How can an antibody grip a surface where small hydrophobic side chains are interspersed with polar loops and charges? The site on the thiamine biosynthesis protein ThiS, from a Euryarchaeota archaeon, poses this problem: it presents valines, isoleucines and prolines alongside serines, exposed backbone and an arginine. All structures and binding effects described here are computed predictions, not measurements.

Target sequence: MQVTLLSNGDEISVELDNGSTVRQVLDLAKIHPSTVIVSYEDTVLPHSTILNGDIKLDITIVSSGG

Starting antibody Fv: VH: EVQLVQSGAEVKKPGSSVKVSCKASGGSFRHSIFSWVRQAPGQGLEWMGVIIVLLDKTNYAQKFQGRVTITADESTSTAYMELSSLRSEDTAVYYCARADFSFFVFFSWGQGTLVTVSS VL: NFMLTQPHSVSESPGKTVTISCTRSSGSIRDSSVQWYQQRPGSAPTTVIYENSKRPSGVPDRFSGSIDSSSNSASLTISGLKTEDEADYYCQSLDIKNLQYVFGGGTKLTVL

Predicted complex (target, then binder):
């Protein structure tokens, strides 16, 4: 499956097997899990969420202000 | 490890309100997700609602919608739960629980706050 | 929305193995991770299993968790049962779409 991560008009696409988690997507995209909130159509997704098909996910970067 | 310290026990009259505090130390407060969970005497855990601090996004269990308000204060690293229109059935121990947005798992629980509603 | 159903109580002897079930009423048990909390009398809950089968630091490896898609359930297994394991145990999952934390009704474990 192809998973696209969207942030401020930028895109990163990764390809993984169906049944992979949001955390595995972030790891493959080299994004530290502690730095982002991941959403799909206004639904916040835990990083343990399983994905089964091509999807576009929104990421909200939580920079050092945390 | 994040530690959660709650405010002390309260005795309330029916029809009044209670506001319980939950002070967090350790970790990042902005990255916190706080839930409030209560337990009536001899009963199971009852989830009341959640706040995702960074997003200021709240959601409540239907049973408490309109009576519960969950807030967070970043300047004091404290989450709050306010329950209004109290009745005797609201007598319970109220727990705060904290997750981060990476796991959504409650690794930290407060010590609990006994709220007694008596006529 | 879904419910998580647990047996009300279980009992077993010290040194034996006990399994506590947690059955999901609708949707798949795989849709969200399952957590298990231990609550000893008079104490706050503590996490003993997260993300179906992982143990937090300090939790003994005699605590294990699993899920089973065919029965649509999760299980907490405690081997080498000790008297200090006598507690209430709650499963929990997240209704992701609705941002609702769902708890099972709890299981009282008695160690006889």
């Amino acid at each position: 499956m192809q998973v696209t991560l969207l942030s401020n008009g930028d895109e990163i696409s990764v390809e993984l097997d169906n049944g992979s988690t949001v955390r595995q997507v972030l790891d493959l995209a080299k994004i530290h899990p502690s730095t982002v909130i991941v959403s799909y159509e206004d639904t916040v997704l835990p990083h343990s969420t399983i994905l089964n098909g091509d999807i576009k996910l929104d990421i909200t970067i939580v920079s050092s202000g945390g | 490890e994040v530690q959660l310290v709650q405010s002390g026990a309260e005795v309330k009259k029916p029809g009044s309100s209670v506001k319980v505090s939950c002070k967090a130390s350790g970790g990042s407060f902005r990255h916190s997700i706080f839930s409030w969970v209560r337990q009536a005497p001899g009963q199971g855990l009852e989830w009341m609602g959640v706040i995702i601090v960074l997003l200021d996004k709240t959601n409540y269990a239907q049973k408490f919608q309109g009576r519960v308000t969950i807030t967070a204060d970043e300047s004091t690293s404290t989450a709050y739960m306010e329950l209004s229109s109290l009745r005797s059935e609201d007598t319970a121990v109220y727990y705060c629980a904290r997750a981060d947005f990476s796991f959504f798992v409650f690794f930290s629980w407060g010590q609990g706050t006994l709220v007694t509603v008596s006529s | 929305n879904f419910m998580l159903t647990q047996p009300h109580s279980v009992s077993e002897s010290p040194g034996k193995t006990v399994t506590i079930s947690c059955t999901r009423s609708s949707g798949s048990i795989r849709d969200s991770s399952v957590q298990w909390y231990q609550q000893r009398p008079g104490s706050a809950p503590t996490t003993v299993i997260y993300e179906n089968s992982k143990r937090p630091s300090g939790v003994p490896d005699r605590f294990s968790g699993s899920i089973d898609s065919s029965s649509n359930s999760a299980s907490l297994t405690i081997s080498g049962l000790k008297t200090e394991d006598e507690a209430d145990y709650y499963c929990q999952s997240l209704d992701i779409k609705n941002l609702q934390y769902v708890f099972g009704g709890g299981t009282k474990l008695t160690v006889l």

The prefixes H: and L: mark the binder's heavy and light chains, and residues without a prefix belong to the target. Numbering is sequential along each chain rather than by an antibody scheme. Each design is built on, and compared with, the best so far, called the baseline.

## Design 1: H:101, L:51 and L:96

Combining H:Phe101 to Ile, L:Glu51 to His and L:Ile96 to Trp gives a design that ranks far lower than the start. Originally, H:Phe101 lies against Ser34, Val36, Ile37 and Val62, L:Glu51 forms a salt bridge with Arg23, and L:Ile96 meets Pro46 and Thr49. The variant cannot be placed reliably on the target, and no single swap can be blamed.

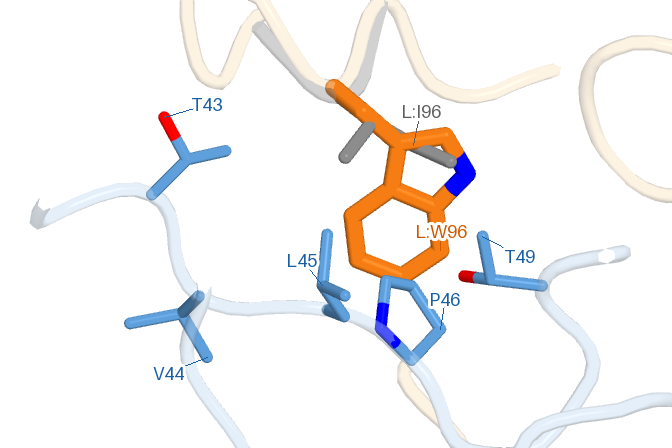
L:Ile96 to Trp, overlaid on the earlier pose near Pro46 and Thr49, with the old side chain gray, the new one orange and target residues blue. Only one of the repeated predictions is pictured each time, with dashes for its possible hydrogen bonds; the text goes by what most predictions agree on, which may be fewer bonds.

## Design 2: H:54

H:Leu54 to Val outperforms the start in silico and becomes the baseline. In CDR-H2, leucine touches Ile37 and Val62, whereas the shorter valine keeps only Val62. H:Phe101 loses Ser34, but H:Arg30 and H:His31 gain hydrogen bonds to the backbone of Ser63 and Val62, respectively. A smaller side chain may let CDR-H1 settle against the target's tail.

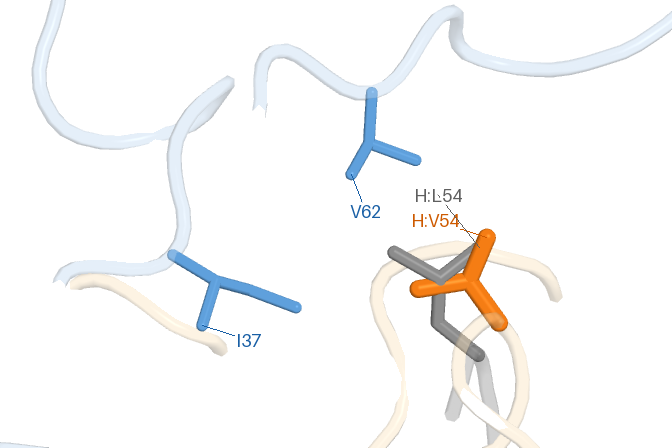
H:Leu54 to Val beside Ile37 and Val62.

## Design 3: H:102, H:104 and L:54

With H:Ser102 to Asn, H:Phe104 to Tyr and L:Lys54 to Glu, the design scores below the baseline. H:Asn102 retains a backbone hydrogen bond to Arg23 but lacks serine's bond to the Ser34 backbone. Tyrosine covers Val44 and Pro46, as phenylalanine does. The glutamate removes a positive charge near Arg23 without forming a lasting contact, and any benefit is apparently outweighed.

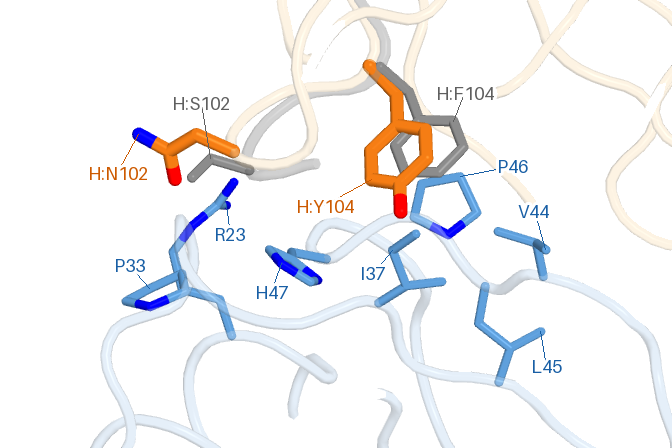
H:Phe104 to Tyr and H:Ser102 to Asn, with Arg23, Val44, Pro46 and His47.

## Design 4: H:31

H:His31 to Gln ranks about level with the baseline, so histidine stays. Glutamine preserves the hydrogen bond to the Val62 backbone and the contact with Ser64, but gives up Ser63 and the packing against Val62. Those lost contacts seem to matter little here.

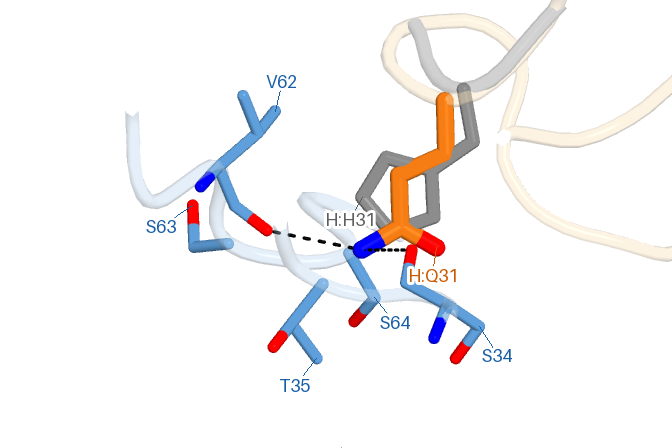
H:His31 to Gln near Val62, Ser63 and Ser64.

## Design 5: L:51

Swapping L:Glu51 to Val puts the design far below the baseline. This CDR-L2 glutamate pairs with Arg23 and rests against Ser48, while valine, short and uncharged, holds neither. H:Ser102 also loses its bond to Arg23. New backbone bonds between CDR-H3 and His47 do not compensate, suggesting that the salt bridge is important.

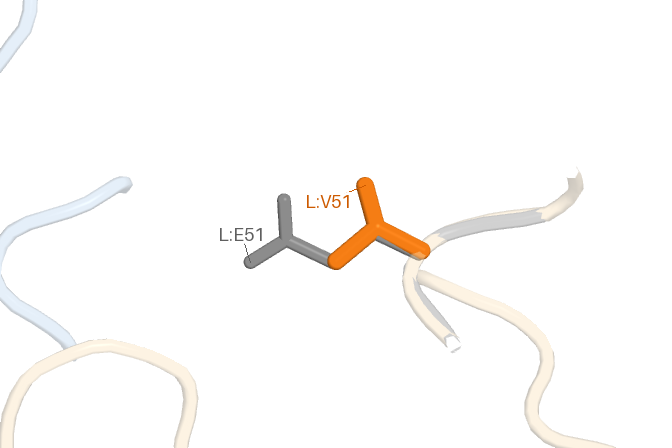
L:Glu51 to Val, with the old binder overlaid on the new pose and no target residue close enough to draw.

## Design 6: L:96

L:Ile96 to Leu underperforms by a wide margin in silico. The CDR-L3 side chain still reaches Pro46 but no longer Thr49, and H:Arg30 loses its bond to the Ser63 backbone. These isomers differ only in branching, so shape probably matters, although such modest contact changes do not fully explain the drop.

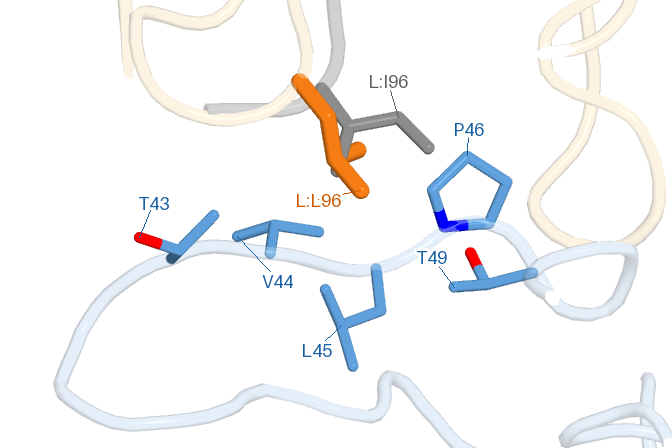
L:Ile96 to Leu beside Pro46 and Thr49.

## Design 7: H:54, L:30 and L:94

Together, H:Val54 to Asn, L:Arg30 to Ser and L:Leu94 to Ile rank far lower. In the baseline, H:Val54 contacts Val62, L:Leu94 contacts Pro46, and L:Arg30 only grazes Ile50. No dependable complex emerges for the variant. Placing a polar amide against valine or reshaping the contact with proline could each be costly, but the effects cannot be separated.

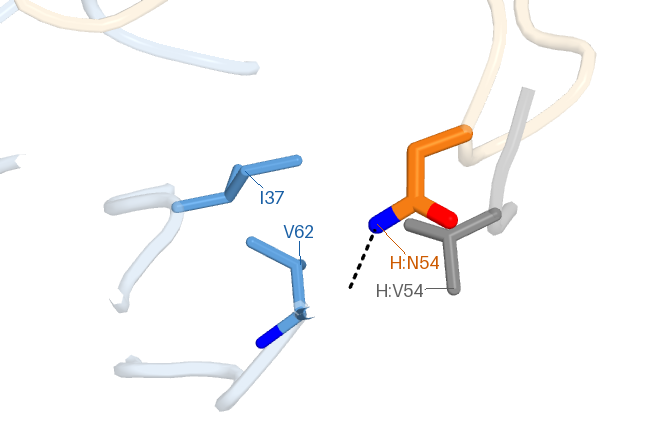
H:Val54 to Asn, shown with Ile37 and Val62.

## Design 8: H:31

H:His31 to Arg scores above the baseline and is carried forward alongside H:Val54. Like histidine, arginine lies along Val62, Ser63 and Ser64 and bonds to the Val62 backbone. Hydrogen bonds to Ser63 disappear, but arginine also reaches Thr35, and H:Phe101 regains Ser34. Its length plausibly helps by spanning the target's tail and the neighboring helix.

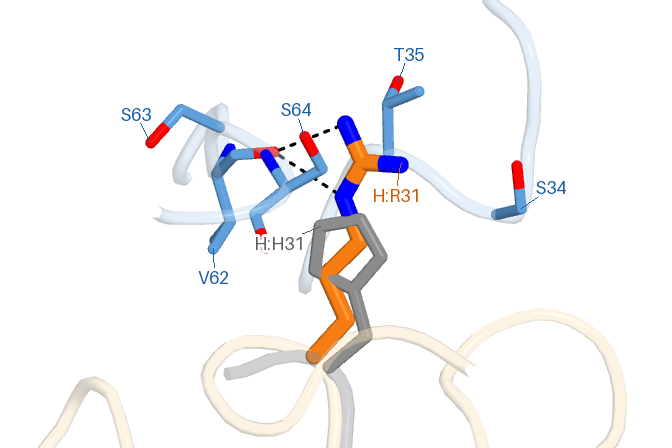
H:His31 to Arg among Ser34, Thr35, Val62, Ser63 and Ser64.

## Design 9: H:30, H:52 and H:104

The design carrying H:Arg30 to Val, H:Ile52 to Tyr and H:Phe104 to His scores far below the new baseline. Before the swaps, H:Arg30 touches Gly65, H:Ile52 touches Val44, and H:Phe104 covers Val44 and Pro46. Afterward, the binder's position is too uncertain to assign contacts. Added bulk and polarity around Val44 are possible causes.

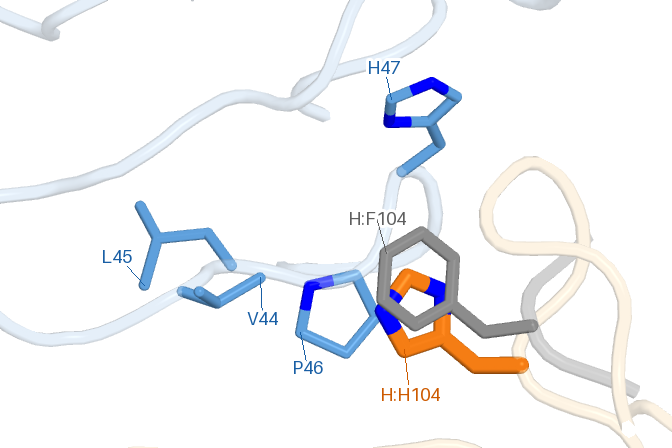
H:Phe104 to His near Val44, Leu45, Pro46 and His47.

## Design 10: H:104

On its own, H:Phe104 to Ile ranks far lower. The phenyl ring's packing against Val44 and Pro46 gives way to a complex that cannot be modelled with confidence. Isoleucine is also hydrophobic, so this patch appears to need the reach and flat face of the ring.

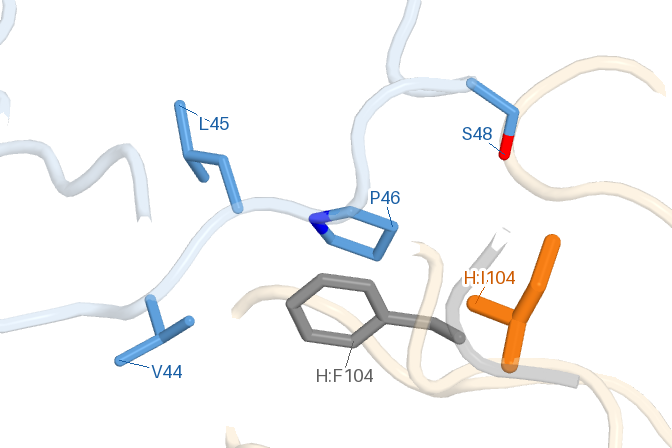
H:Phe104 to Ile near Val44, Leu45, Pro46 and Ser48.

## Design 11: H:31

H:Arg31 to Ser underperforms the baseline in silico. Arginine's contacts with Thr35 and with Val62 through Ser64 vanish, and serine finds no stable partner. Nearby, H:Ser28 loses its bond to the Ser64 backbone. Serine can form hydrogen bonds, but is probably too short to reach the tail as histidine, glutamine and arginine do.

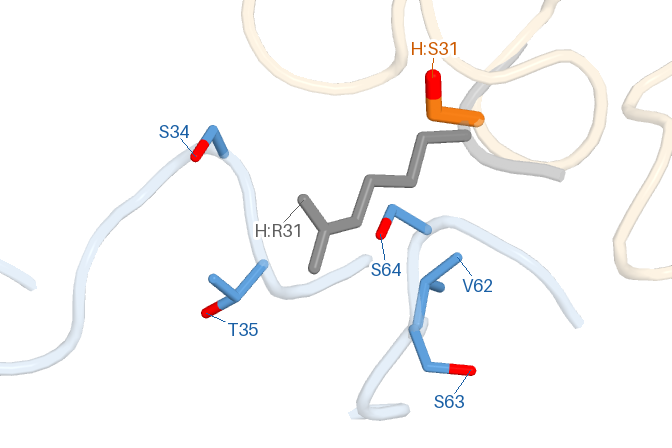
H:Arg31 to Ser, with Thr35, Val62, Ser63 and Ser64.

## Design 12: H:30, H:31 and H:101

Making H:Arg30 to Lys, H:Arg31 to Tyr and H:Phe101 to Val at once ranks lower than the baseline. Lysine lets go of Gly65. Tyrosine touches Val62 and bonds to the Ser63 backbone, but misses Thr35 and Ser64. Valine retains only Ile37 from phenylalanine's broad footprint. Each swap sheds contacts, leaving the cause unresolved.

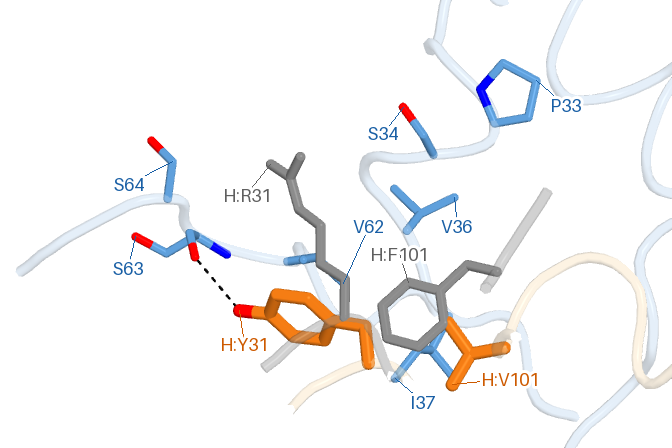
H:Arg31 to Tyr and H:Phe101 to Val, with Ser34, Ile37, Val62 and Ser63.

## Design 13: H:28, H:55 and H:104

H:Ser28 to Met, H:Leu55 to Gln and H:Phe104 to Met jointly score far below the baseline. H:Met28 still touches Ser64 but lacks serine's hydrogen bond. Glutamine trades leucine's packing against Ile37 for glancing contacts, and H:Arg31 loses its bond to Val62. H:Met104 still meets Val44 and Pro46, though a flexible chain may substitute poorly for a ring. Any of these could contribute.

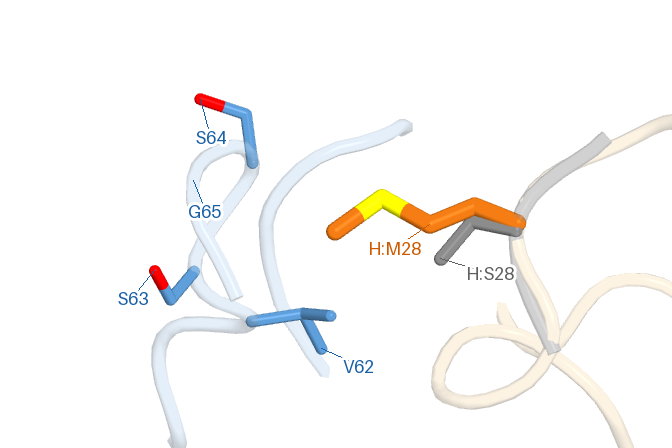
H:Ser28 to Met beside Val62, Ser63, Ser64 and Gly65.

## Design 14: H:55, H:101 and L:97

With H:Leu55 to Lys, H:Phe101 to Val and L:Lys97 to Pro, the design ranks higher, and all three swaps enter the baseline. H:Lys55 lies against Val44 instead of Ile37, H:Val101 keeps only Ile37, and L:Pro97 skims Thr43 just as lysine does.

Meanwhile, H:Arg31 leaves Thr35 and gains hydrogen bonds to the backbone of Pro33 and Ser34. Removing the ring may give arginine room to reach the helix. That would fit design 12, where the same valine has no H:Arg31 beside it, but remains an inference.

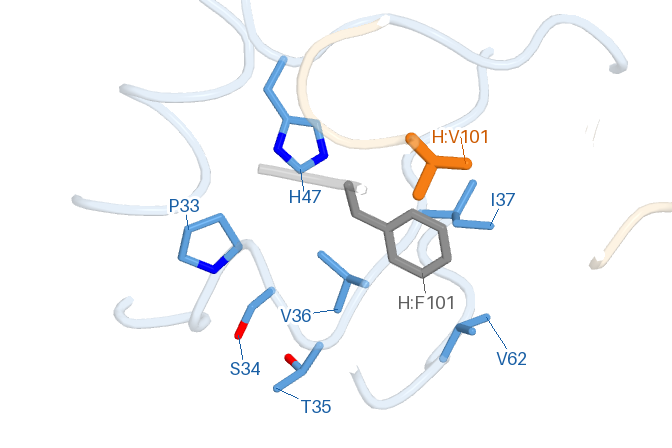
H:Phe101 to Val among Pro33, Ser34, Ile37, His47 and Val62.

## Design 15: L:51

L:Glu51 to Leu falls far below the new baseline in the ranking. The salt bridge to Arg23 is gone, and leucine merely brushes Ser48. New contacts from H:Phe103 to His47 and Ser48 do not rescue it. With both valine and leucine faring poorly, the missing negative charge is the likely explanation.

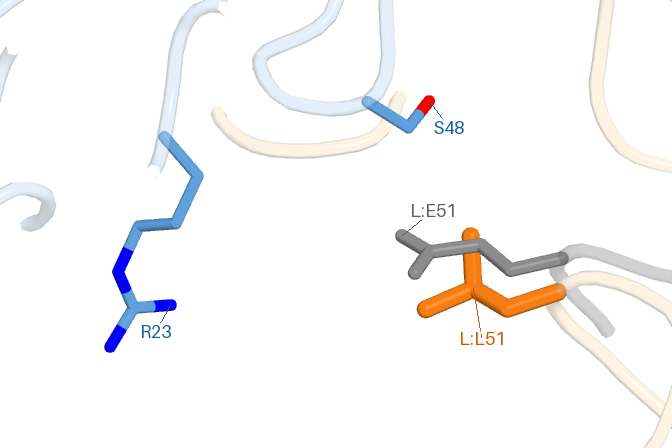
L:Glu51 to Leu beside Arg23 and Ser48.

## Design 16: L:97

Reverting L:Pro97 to Lys scores about the same, and the baseline keeps proline. Either residue makes only marginal contact with Thr43, and a new hydrogen bond from L:Ser33 to Ser48 brings no evident benefit. The gain in design 14 therefore probably comes from one or both heavy-chain swaps.

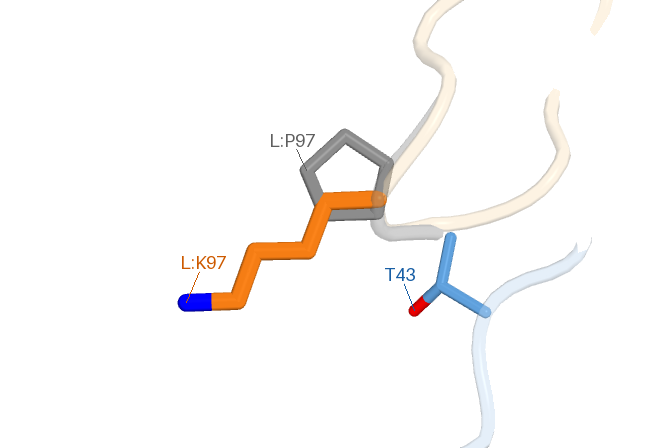
L:Pro97 to Lys near Thr43.

## Design 17: H:102

H:Ser102 to Gly ranks on a par with the baseline, which retains serine. Glycine gives up the bond to the Pro33 backbone and the packing against His47, yet preserves the backbone-to-backbone bond with His47. Here the main chain seems to matter more than the hydroxyl.

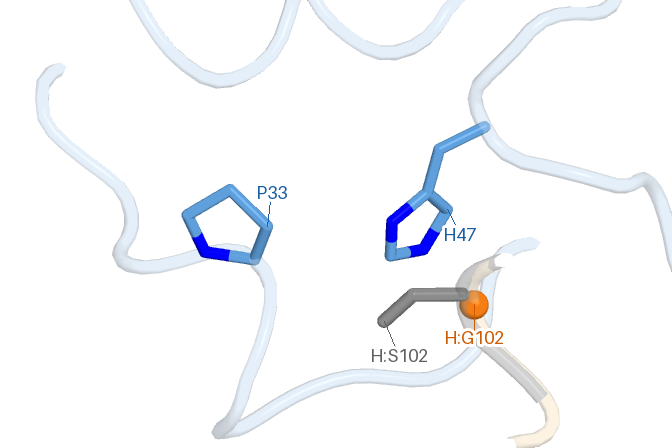
H:Ser102 to Gly, with Pro33 and His47.

## Design 18: H:104

H:Phe104 to Tyr, now alone, strongly underperforms in silico. The ring still covers Val44 and Pro46, but H:Arg31 loses its bonds to the Pro33 and Val36 backbone, and H:Ser102 loses its bond to His47. Accommodating the extra hydroxyl may shift the binder enough to disturb these contacts. The same swap may also have contributed to the milder drop in design 3.

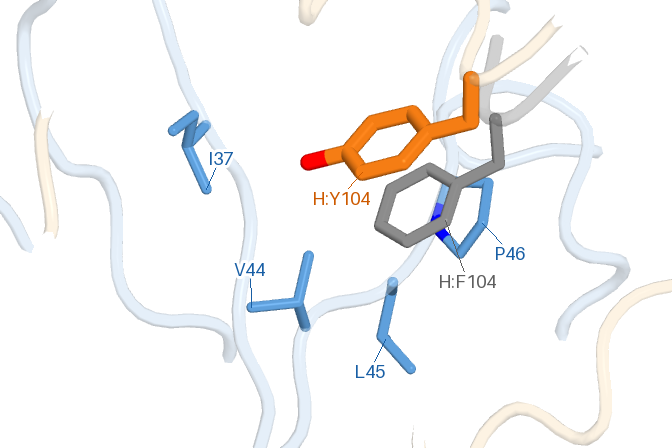
H:Phe104 to Tyr near Ile37, Val44, Leu45 and Pro46.

## The resulting design

Design 14 is the overall best and ranks far higher than the start, with a confidently predicted interface. It carries H:His31 to Arg, H:Leu54 to Val, H:Leu55 to Lys, H:Phe101 to Val and L:Lys97 to Pro.

Final sequence: VH: EVQLVQSGAEVKKPGSSVKVSCKASGGSFRRSIFSWVRQAPGQGLEWMGVIIVVKDKTNYAQKFQGRVTITADESTSTAYMELSSLRSEDTAVYYCARADVSFFVFFSWGQGTLVTVSS VL: NFMLTQPHSVSESPGKTVTISCTRSSGSIRDSSVQWYQQRPGSAPTTVIYENSKRPSGVPDRFSGSIDSSSNSASLTISGLKTEDEADYYCQSLDIPNLQYVFGGGTKLTVL

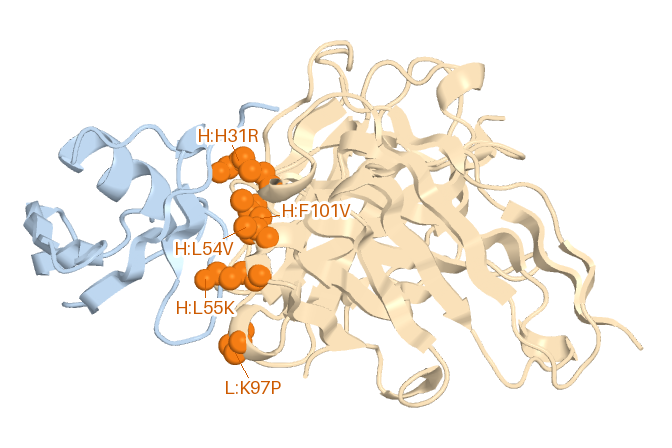
The whole final complex, with the target pale blue, the binder pale orange and side chains that differ from the start as orange spheres.

## What this target wants

The predictions favor a closely fitted hydrophobic center over Val44 and Pro46. Phenylalanine suits H:104 and isoleucine suits L:96. H:Ile52 and L:Leu94 complete this patch, although neither is varied alone. On one flank, the predictions favor a negative charge facing Arg23, supplied by L:Glu51.

On the other flank, they favor a long hydrogen-bond donor at H:31, where arginine engages the backbone of Pro33, Ser34, Val36 and Val62. Compact hydrophobic side chains cover Ile37 and Val62: valine at H:54 is supported on its own, whereas valine at H:101 is supported only together with H:Lys55 and H:Arg31. There is latitude at L:97 for lysine or proline, and at H:102 for serine or glycine.

For predicted affinity, avoid a hydrophobic replacement for L:Glu51, a very short side chain at H:31, and any of the tested substitutes for H:Phe104. Even seemingly conservative swaps around Pro46, such as phenylalanine to tyrosine or isoleucine to leucine, carry large computed penalties.